# Fitting a minibinder to a periplasmic heavy metal sensor

The surface this binder covers is mostly helix, with a stretch of loop alongside. It mixes greasy phenylalanine and leucine side chains with many positively charged arginines and lysines. It belongs to a periplasmic heavy metal sensor from Chlorobiaceae, and the binder is a three-helix miniprotein of 64 residues.

Target sequence: MHYFQKRLIIAFLALIMLPMTTLQAKQNGPGRDSTRDCYQSDKGFAAGLNLTDGQIDLLKKNKSEKRKTMIKLRSDLRLLRVDMAEAASKPNPDMVKIKRISRKIGDVHARLTEERVRGIIYFRSVLNDEQRKILDQRRMQYGMKKGKRTRGHWR

Starting binder: SREMRRLYEEERELLRELGASDDAFDAVDDAYENALDEYRATGDEDEADKLWVELMVIMYMYLQ

Structure prediction before any mutation:
Amino acid sequence: MHYFQKRLIIAFLALIMLPMTTLQAKQNGPGRDSTRDCYQSDKGFAAGLNLTDGQIDLLKKNKSEKRKTMIKLRSDLRLLRVDMAEAASKPNPDMVKIKRISRKIGDVHARLTEERVRGIIYFRSVLNDEQRKILDQRRMQYGMKKGKRTRGHWR
Amino acid sequence: SREMRRLYEEERELLRELGASDDAFDAVDDAYENALDEYRATGDEDEADKLWVELMVIMYMYLQ
């Protein structure tokens, strides 16, 4: 099977999902259209979601609105890592300062995680019910594959 | 494209900070390579948007 080219777990997920979803009959719409212009992906974990132009526009707007926040968070993390390296390399390190820097690094990591989760929550809110079902099934299969193969049988 | 590379590098950095598994890194690398191949074949700048969606789905799967 050629799509078992092992570089794309996609074919595995898409194979399971495609028979259940439905039609991908062509998507014609009048006017400027509408759902006819949806972005299709035949590969990847996003395969089969069939996002519409409207959905993509909402996601792009959200990405643009978050861009400055993400740049700042990553810059803060980079600077804090420099501060830590400098503090830790002094001949007589100040452990109170090192602890403070360490907590600040943790706070930035927490904010990065939160922003990713907020992005996923917004992404789900843009999807329709069928798209969310596809996404959730892939998440279940990804977790099930990883857990069952590594955990239960090999110890 | 430059946006695609930035998306890719930012995602790998986040995975490293979260202590992600090798499977998550592989998924992100595969997504980037596929998006880059599509961009080379089509010249379509929308490939960066498709990559962004793919990375969000990968992160969703990894969070649990």

At the start, the binder's third helix lies against the target's loop around F45 and helical residues such as K63, F123 and R139. Its first helix reaches target R74, L77 and R81. Every structure and binding outcome here is a prediction, and nothing has been measured.

Each step mutates the parent, meaning the best binder so far, and is compared with it.

## Step 1: D46W and V57F

Both positions are in the binder's third helix. D46 has no lasting partner, while V57 sits among target F45, A46, F123 and L135. The predicted interaction between the target and this variant suffers, so the parent stays.

No reliable bound arrangement emerges. Phenylalanine may overfill a space suited to valine, though D46W could share the blame.

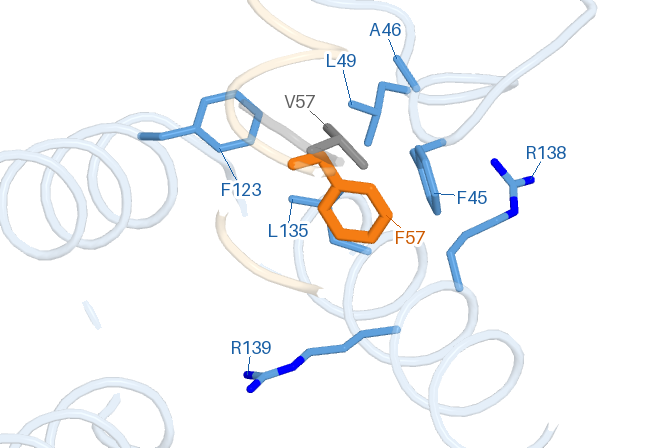
V57F near target F45, F123 and L135, with the old side chain gray, the new one orange and target residues blue. Dashes in these pictures mark polar contacts in a single prediction; the text follows the consensus of the predictions, so the two can differ.

## Step 2: M61E

Binder M61, late in the third helix, rests against target F45, R138 and R139. M61E is expected to weaken binding greatly and is dropped.

The variant cannot be placed with confidence. Glutamate might seem a good match for arginines, but methionine probably serves to cover their hydrocarbon stems and the phenylalanine ring, a job that suits a charged group poorly.

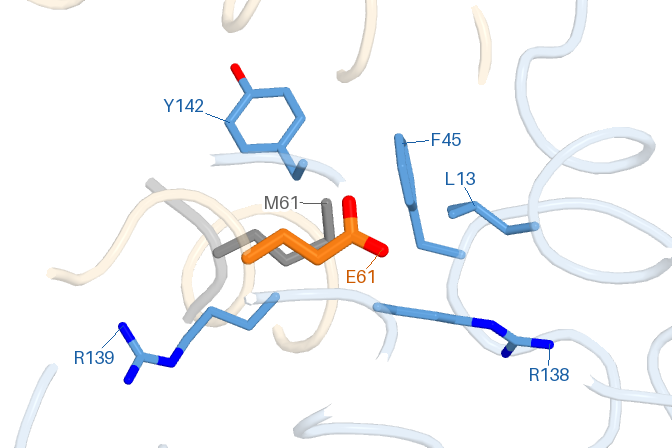
M61E laid onto the parent's pose, beside target F45, R138 and R139.

## Step 3: L18H and L63Y

Binder L18, in the first helix, grazes target T113, and L63 in the binder's tail has no regular contact. Basically, the pair pushes predicted binding nowhere, and the parent stands.

In a shifted pose, H18 hydrogen-bonds to target R116, Y63 meets target I120, and binder M59 also reaches R116. Extra contacts need not add up to a better design.

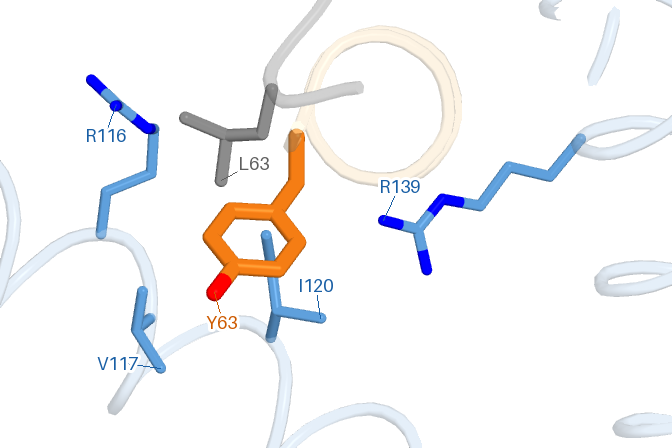
L63Y with target R116, V117, I120 and R139.

## Step 4: W52M

Binder W52, in the third helix, leans on target K63. Consider W52M, which improves modelled binding by a wide margin and becomes the parent.

Methionine touches target L59 and K60 as well as K63. The binder shifts, and its first helix gains salt bridges from E3 to target R67 and from E10 to target K63, while binder R6 settles against R67. A slim, flexible side chain likely lets the helices seat better than a rigid double ring does.

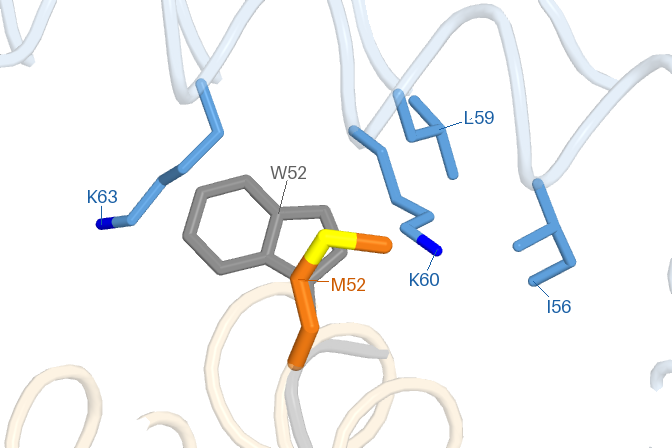
W52M with target I56, L59, K60 and K63, the old binder laid onto the new pose.

## Step 5: R6E and Y8Q

In the first helix, binder R6 lies against target R67 despite their shared charge, and Y8 has no steady partner. The computed interaction with this variant suffers, and neither mutation is kept.

The binder sits differently, with E6 holding no contact and Q8 just brushing target Q141 and Y142. Arginine's packing may outweigh the repulsion, but its effect cannot be separated from that of Y8Q.

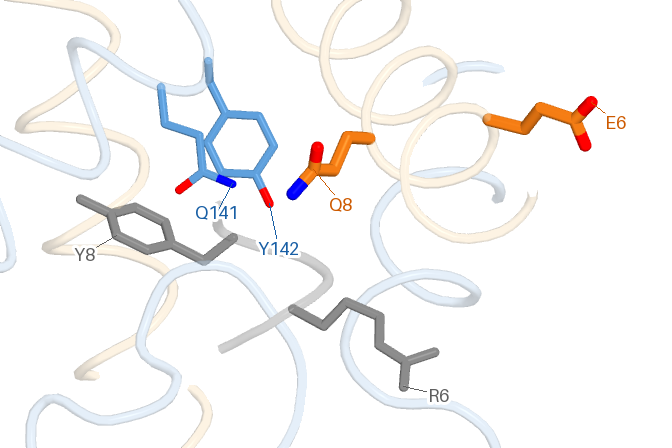
R6E and Y8Q with target Q141 and Y142, the old binder laid onto the new pose.

## Step 6: E13Q and E54W

Binder E13, in the first helix, touches target R74 and pairs with R78. Binder E54, in the third, lies on target G44 and F45 and hydrogen-bonds to the backbone of F45 and A46. The two mutations are expected to weaken binding sharply and are discarded.

There is no trustworthy pose to inspect. Tryptophan is plausibly too large and oily for this loop, and losing the salt bridge may add to the cost.

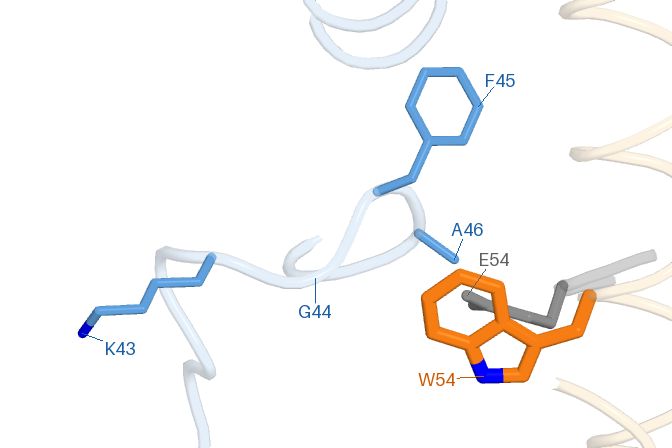
E54W beside target K43, G44, F45 and A46.

## Step 7: E54L and M61Y

Binder E54 holds the target's loop, while M61 now contacts target F45, R138, R139 and Y142. Basically, these mutations push predicted binding far downward, so the parent remains.

L54 still touches target F45 but cannot hydrogen-bond through its side chain. Y61 keeps methionine's partners, adds target L135 and bonds to the F45 backbone. Elsewhere, binder E10 loses its packing against target R67, and binder Y62 its bond to target Y142. Either mutation could be unsettling the wider fit.

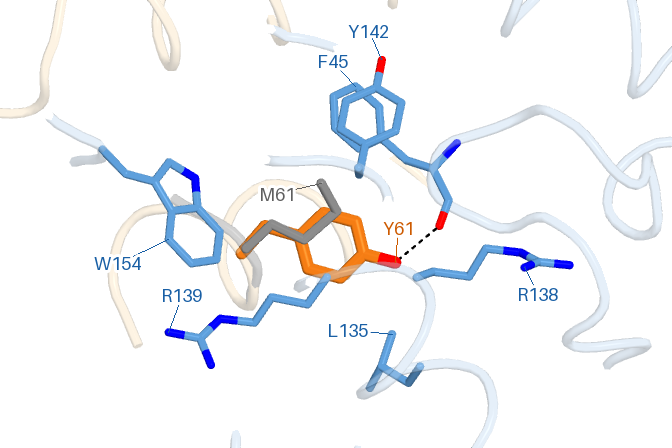
M61Y among target F45, L135, R138, R139 and Y142.

## Step 8: E17Q and Y60A

Binder E17, in the first helix, contacts target L77 and H109 and forms a salt bridge with R81. Binder Y60, in the third, lies against target I120, R124, L135 and R139, hydrogen-bonding to R124 and D136. Consider E17Q with Y60A, which tends to leave modelled binding alone and is not adopted.

In a different pose, Q17 bonds to target T113, while A60 touches target F123 and makes a backbone hydrogen bond with R124. The rearrangement may compensate for the missing ring.

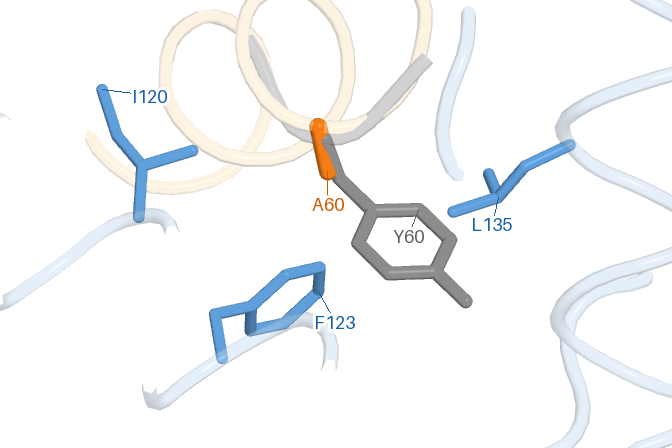
Y60A with target I120, F123 and L135, the old binder laid onto the new pose.

## Step 9: D23V

Binder D23, in the second helix, only skims target Y142. The predicted interaction with the D23V variant is essentially unaffected, and the parent stays.

Valine skims target T150 instead. Binder E54 gains contact with target A46 as binder K50 loses target Y39. Position 23 seems too peripheral for this swap to matter.

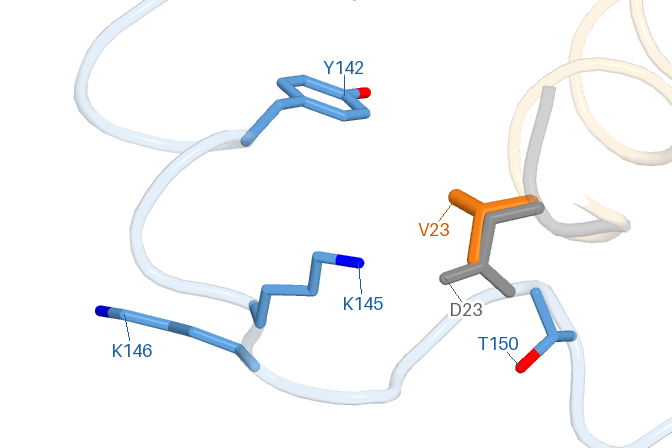
D23V near target Y142, K145, K146 and T150.

## Step 10: V53Y

Binder V53, in the third helix, nestles against L51 in the target's loop. V53Y is expected to weaken binding severely and is left behind.

No convincing complex forms. The loss belongs to this position alone, and the likely cause is too little room for an aromatic ring.

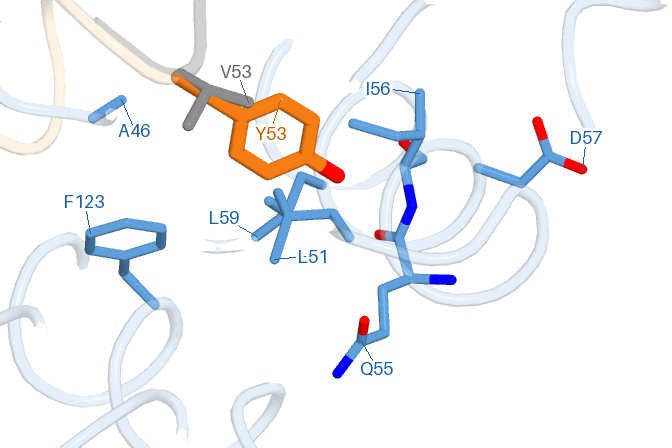
V53Y laid onto the parent's pose, among target L51, I56, L59 and F123.

## Step 11: N34Y and V53G

Binder N34, in the second helix, makes no persistent contact, while V53 has its partner in target L51. Basically, the pair pushes computed binding steeply downward, and both are dropped.

The binder's placement is again uncertain. Glycine removes the packing and tends to loosen helices. Together with step 10, this suggests a need for something valine-sized, although N34Y may contribute.

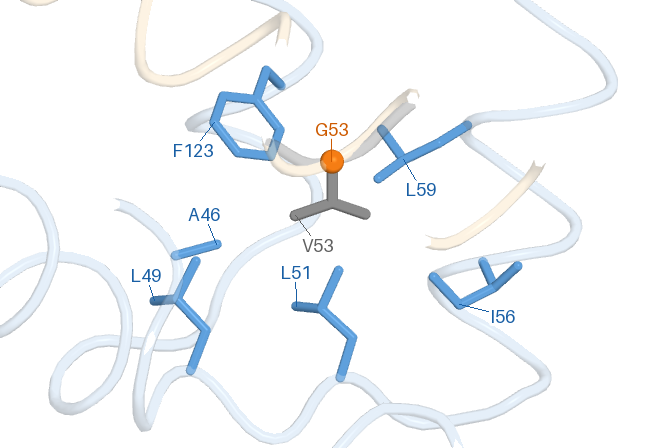
V53G laid onto the parent's pose, near target L49, L51, I56 and F123.

## Step 12: M59R and L63Y

Binder M59, in the third helix, scarcely reaches target I120. Binder L63 now rests on target R116 and shares a backbone hydrogen bond with it. Consider M59R with L63Y, which improves predicted binding and gives the new parent.

Y63 stays on target R116, and a shift brings binder L18 against target L112. R59 ends up near the like charge of target K63, so the contacts do not readily explain the gain. L63Y was part of a neutral pair on an earlier parent, but neither mutation is tested alone.

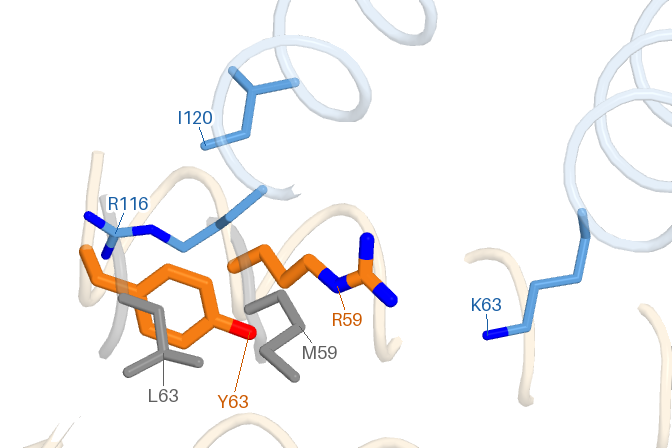
M59R and L63Y with target K63, R116 and I120.

## Step 13: D26E

Binder D26, in the second helix, has no stable contact with the target. The modelled interaction with the D26E variant is about the same, so it is not kept.

Glutamate finds no partner either, though binder Y63 gains a backbone hydrogen bond with target R139. Keeping the same charge outside the interface presumably changes little.

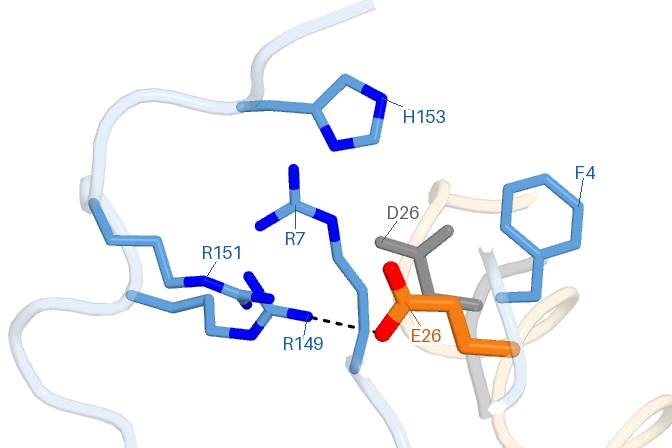
D26E with target F4, R7, R149, R151 and H153.

## Step 14: R40L and M52L

Binder R40, in the second helix, does not consistently touch the target, while M52 lies on target L59 and K60. These mutations are expected to leave binding as is, and the parent holds.

L52 keeps both partners and adds target K63, while binder M56 slips off target L59. Leucine appears to serve about as well as methionine, consistent with a preference for a medium-sized nonpolar side chain.

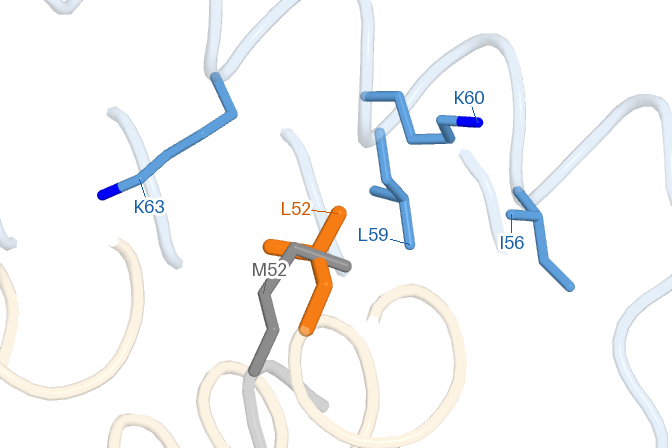
M52L against target I56, L59, K60 and K63.

## Step 15: E17F and R40E

Binder E17 pairs with target R81 and contacts L77, H109 and L112, whereas binder R40 has no fixed partner. Basically, this combination pushes predicted binding downward and is set aside.

F17 spreads over target R74, L77, R81 and L112 without the salt bridge, and E40 stays unengaged. Step 8 lost that bridge at no net cost, so the ring's bulk or the charge reversal at position 40 seems a likelier cause.

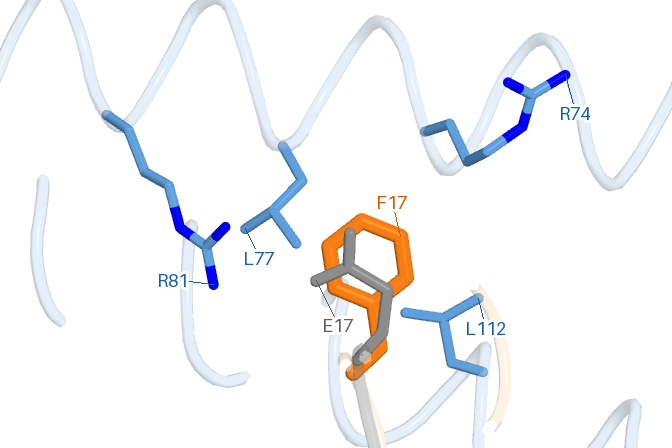
E17F among target R74, L77, R81 and L112.

## Step 16: D23R and E54F

In this parent, binder D23 has no lasting contact, and E54 still grips the target's loop from G44 to A46. The computed interaction with this variant suffers, leaving the parent in place.

R23 reaches target K146, and F54 turns to target Y39. Binder V57 loses target A46, while binder I58 and M61 both lose target F45. The new ring probably pries the helix from the loop, though D23R may play a part.

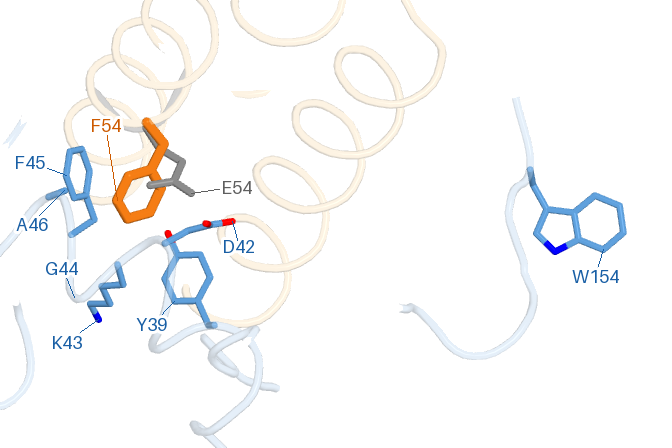
E54F near target Y39, G44, F45 and A46.

## Step 17: L18F

Binder L18 now sits among target H109, L112, T113 and R116. L18F is expected to leave binding much as it is, and leucine stays.

Phenylalanine keeps all those partners except H109. With histidine also tolerated in step 3, this site seems accommodating.

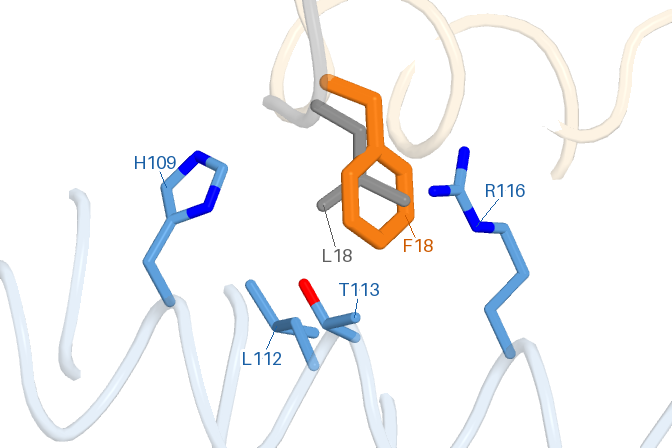
L18F with target H109, L112, T113 and R116.

## Step 18: Y8M and Y63E

Binder Y8 lacks a regular partner, and Y63 leans on target R116. Basically, the pair moves modelled binding neither way and is not carried forward.

M8 remains unengaged. E63 forms a salt bridge with target R116 and touches I120, and binder L14 and R59 also close in on R116. These contacts may simply replace what the tyrosine provided.

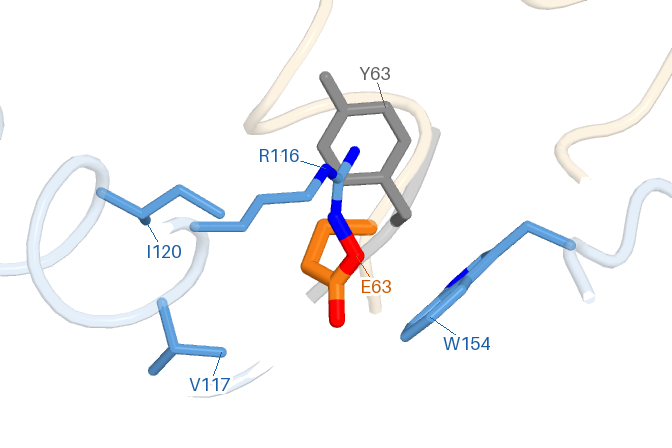
Y63E beside target R116, V117 and I120.

## Step 19: E17G and E38R

Binder E17 contacts target L77, R81, H109 and L112, while binder E38, in the second helix, has no steady partner. Consider E17G with E38R, which tends to leave predicted binding alone, so the parent is retained.

G17 hardly reaches the target, and R38 holds no contact. Binder E10, D23 and A27 pick up target R74, Y142 and F45 respectively, perhaps in compensation. Binder E54 loses its hydrogen bonds to the loop, suggesting that those bonds alone do not explain the earlier losses.

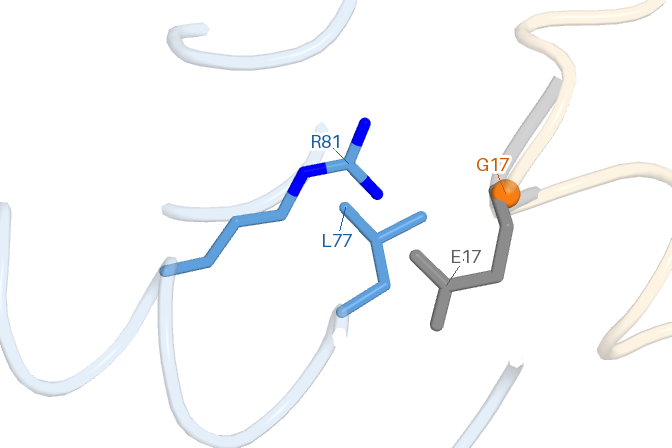
E17G with target L77 and R81, the old binder laid onto the new pose.

## The resulting design

The best design is the one from step 12, carrying W52M, M59R and L63Y. It is predicted to bind far better than the start, with a confidently modelled interface.

Final binder: SREMRRLYEEERELLRELGASDDAFDAVDDAYENALDEYRATGDEDEADKLMVELMVIRYMYYQ

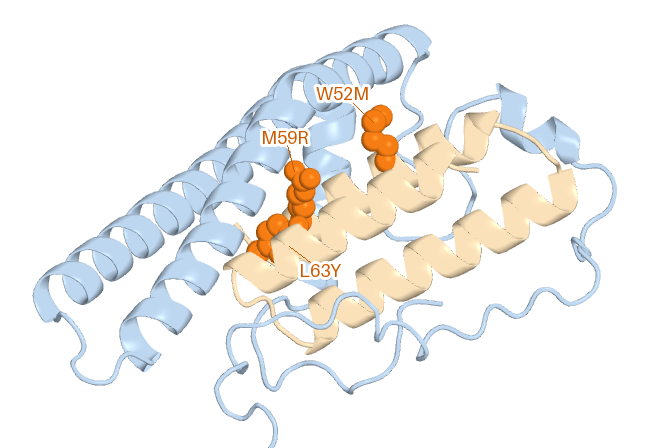
The final complex, with the target pale blue, the binder pale orange and side chains that differ from the start as orange spheres.

## What this target wants

The predictions favor a closely fitted, mostly nonpolar face on the binder's third helix, where positions 52, 53, 56, 57, 58 and 61 cover target F45, L51, L59 and F123. Single mutations give the firmest evidence: methionine over tryptophan at 52, valine over tyrosine at 53, and methionine over glutamate at 61. Paired mutations suggest that leucine also suits 52, and that V57 and E54 are worth keeping.

Around that core, binder E3, E10, E17 and D49 pair with the target's lysines and arginines, though E17 appears replaceable by glutamine or glycine. Binder R59 and Y63 are favored as a pair, while positions 18 and 63 accept varied side chains, and even Y60 can go when the pose changes.

The predictions argue against aromatic bulk at binder positions 52 and 53, and against a negative charge at 61. With less certainty, they also discourage glycine at 53, greasy replacements at 54, phenylalanine at 17 or 57, and reversing the charge at 6.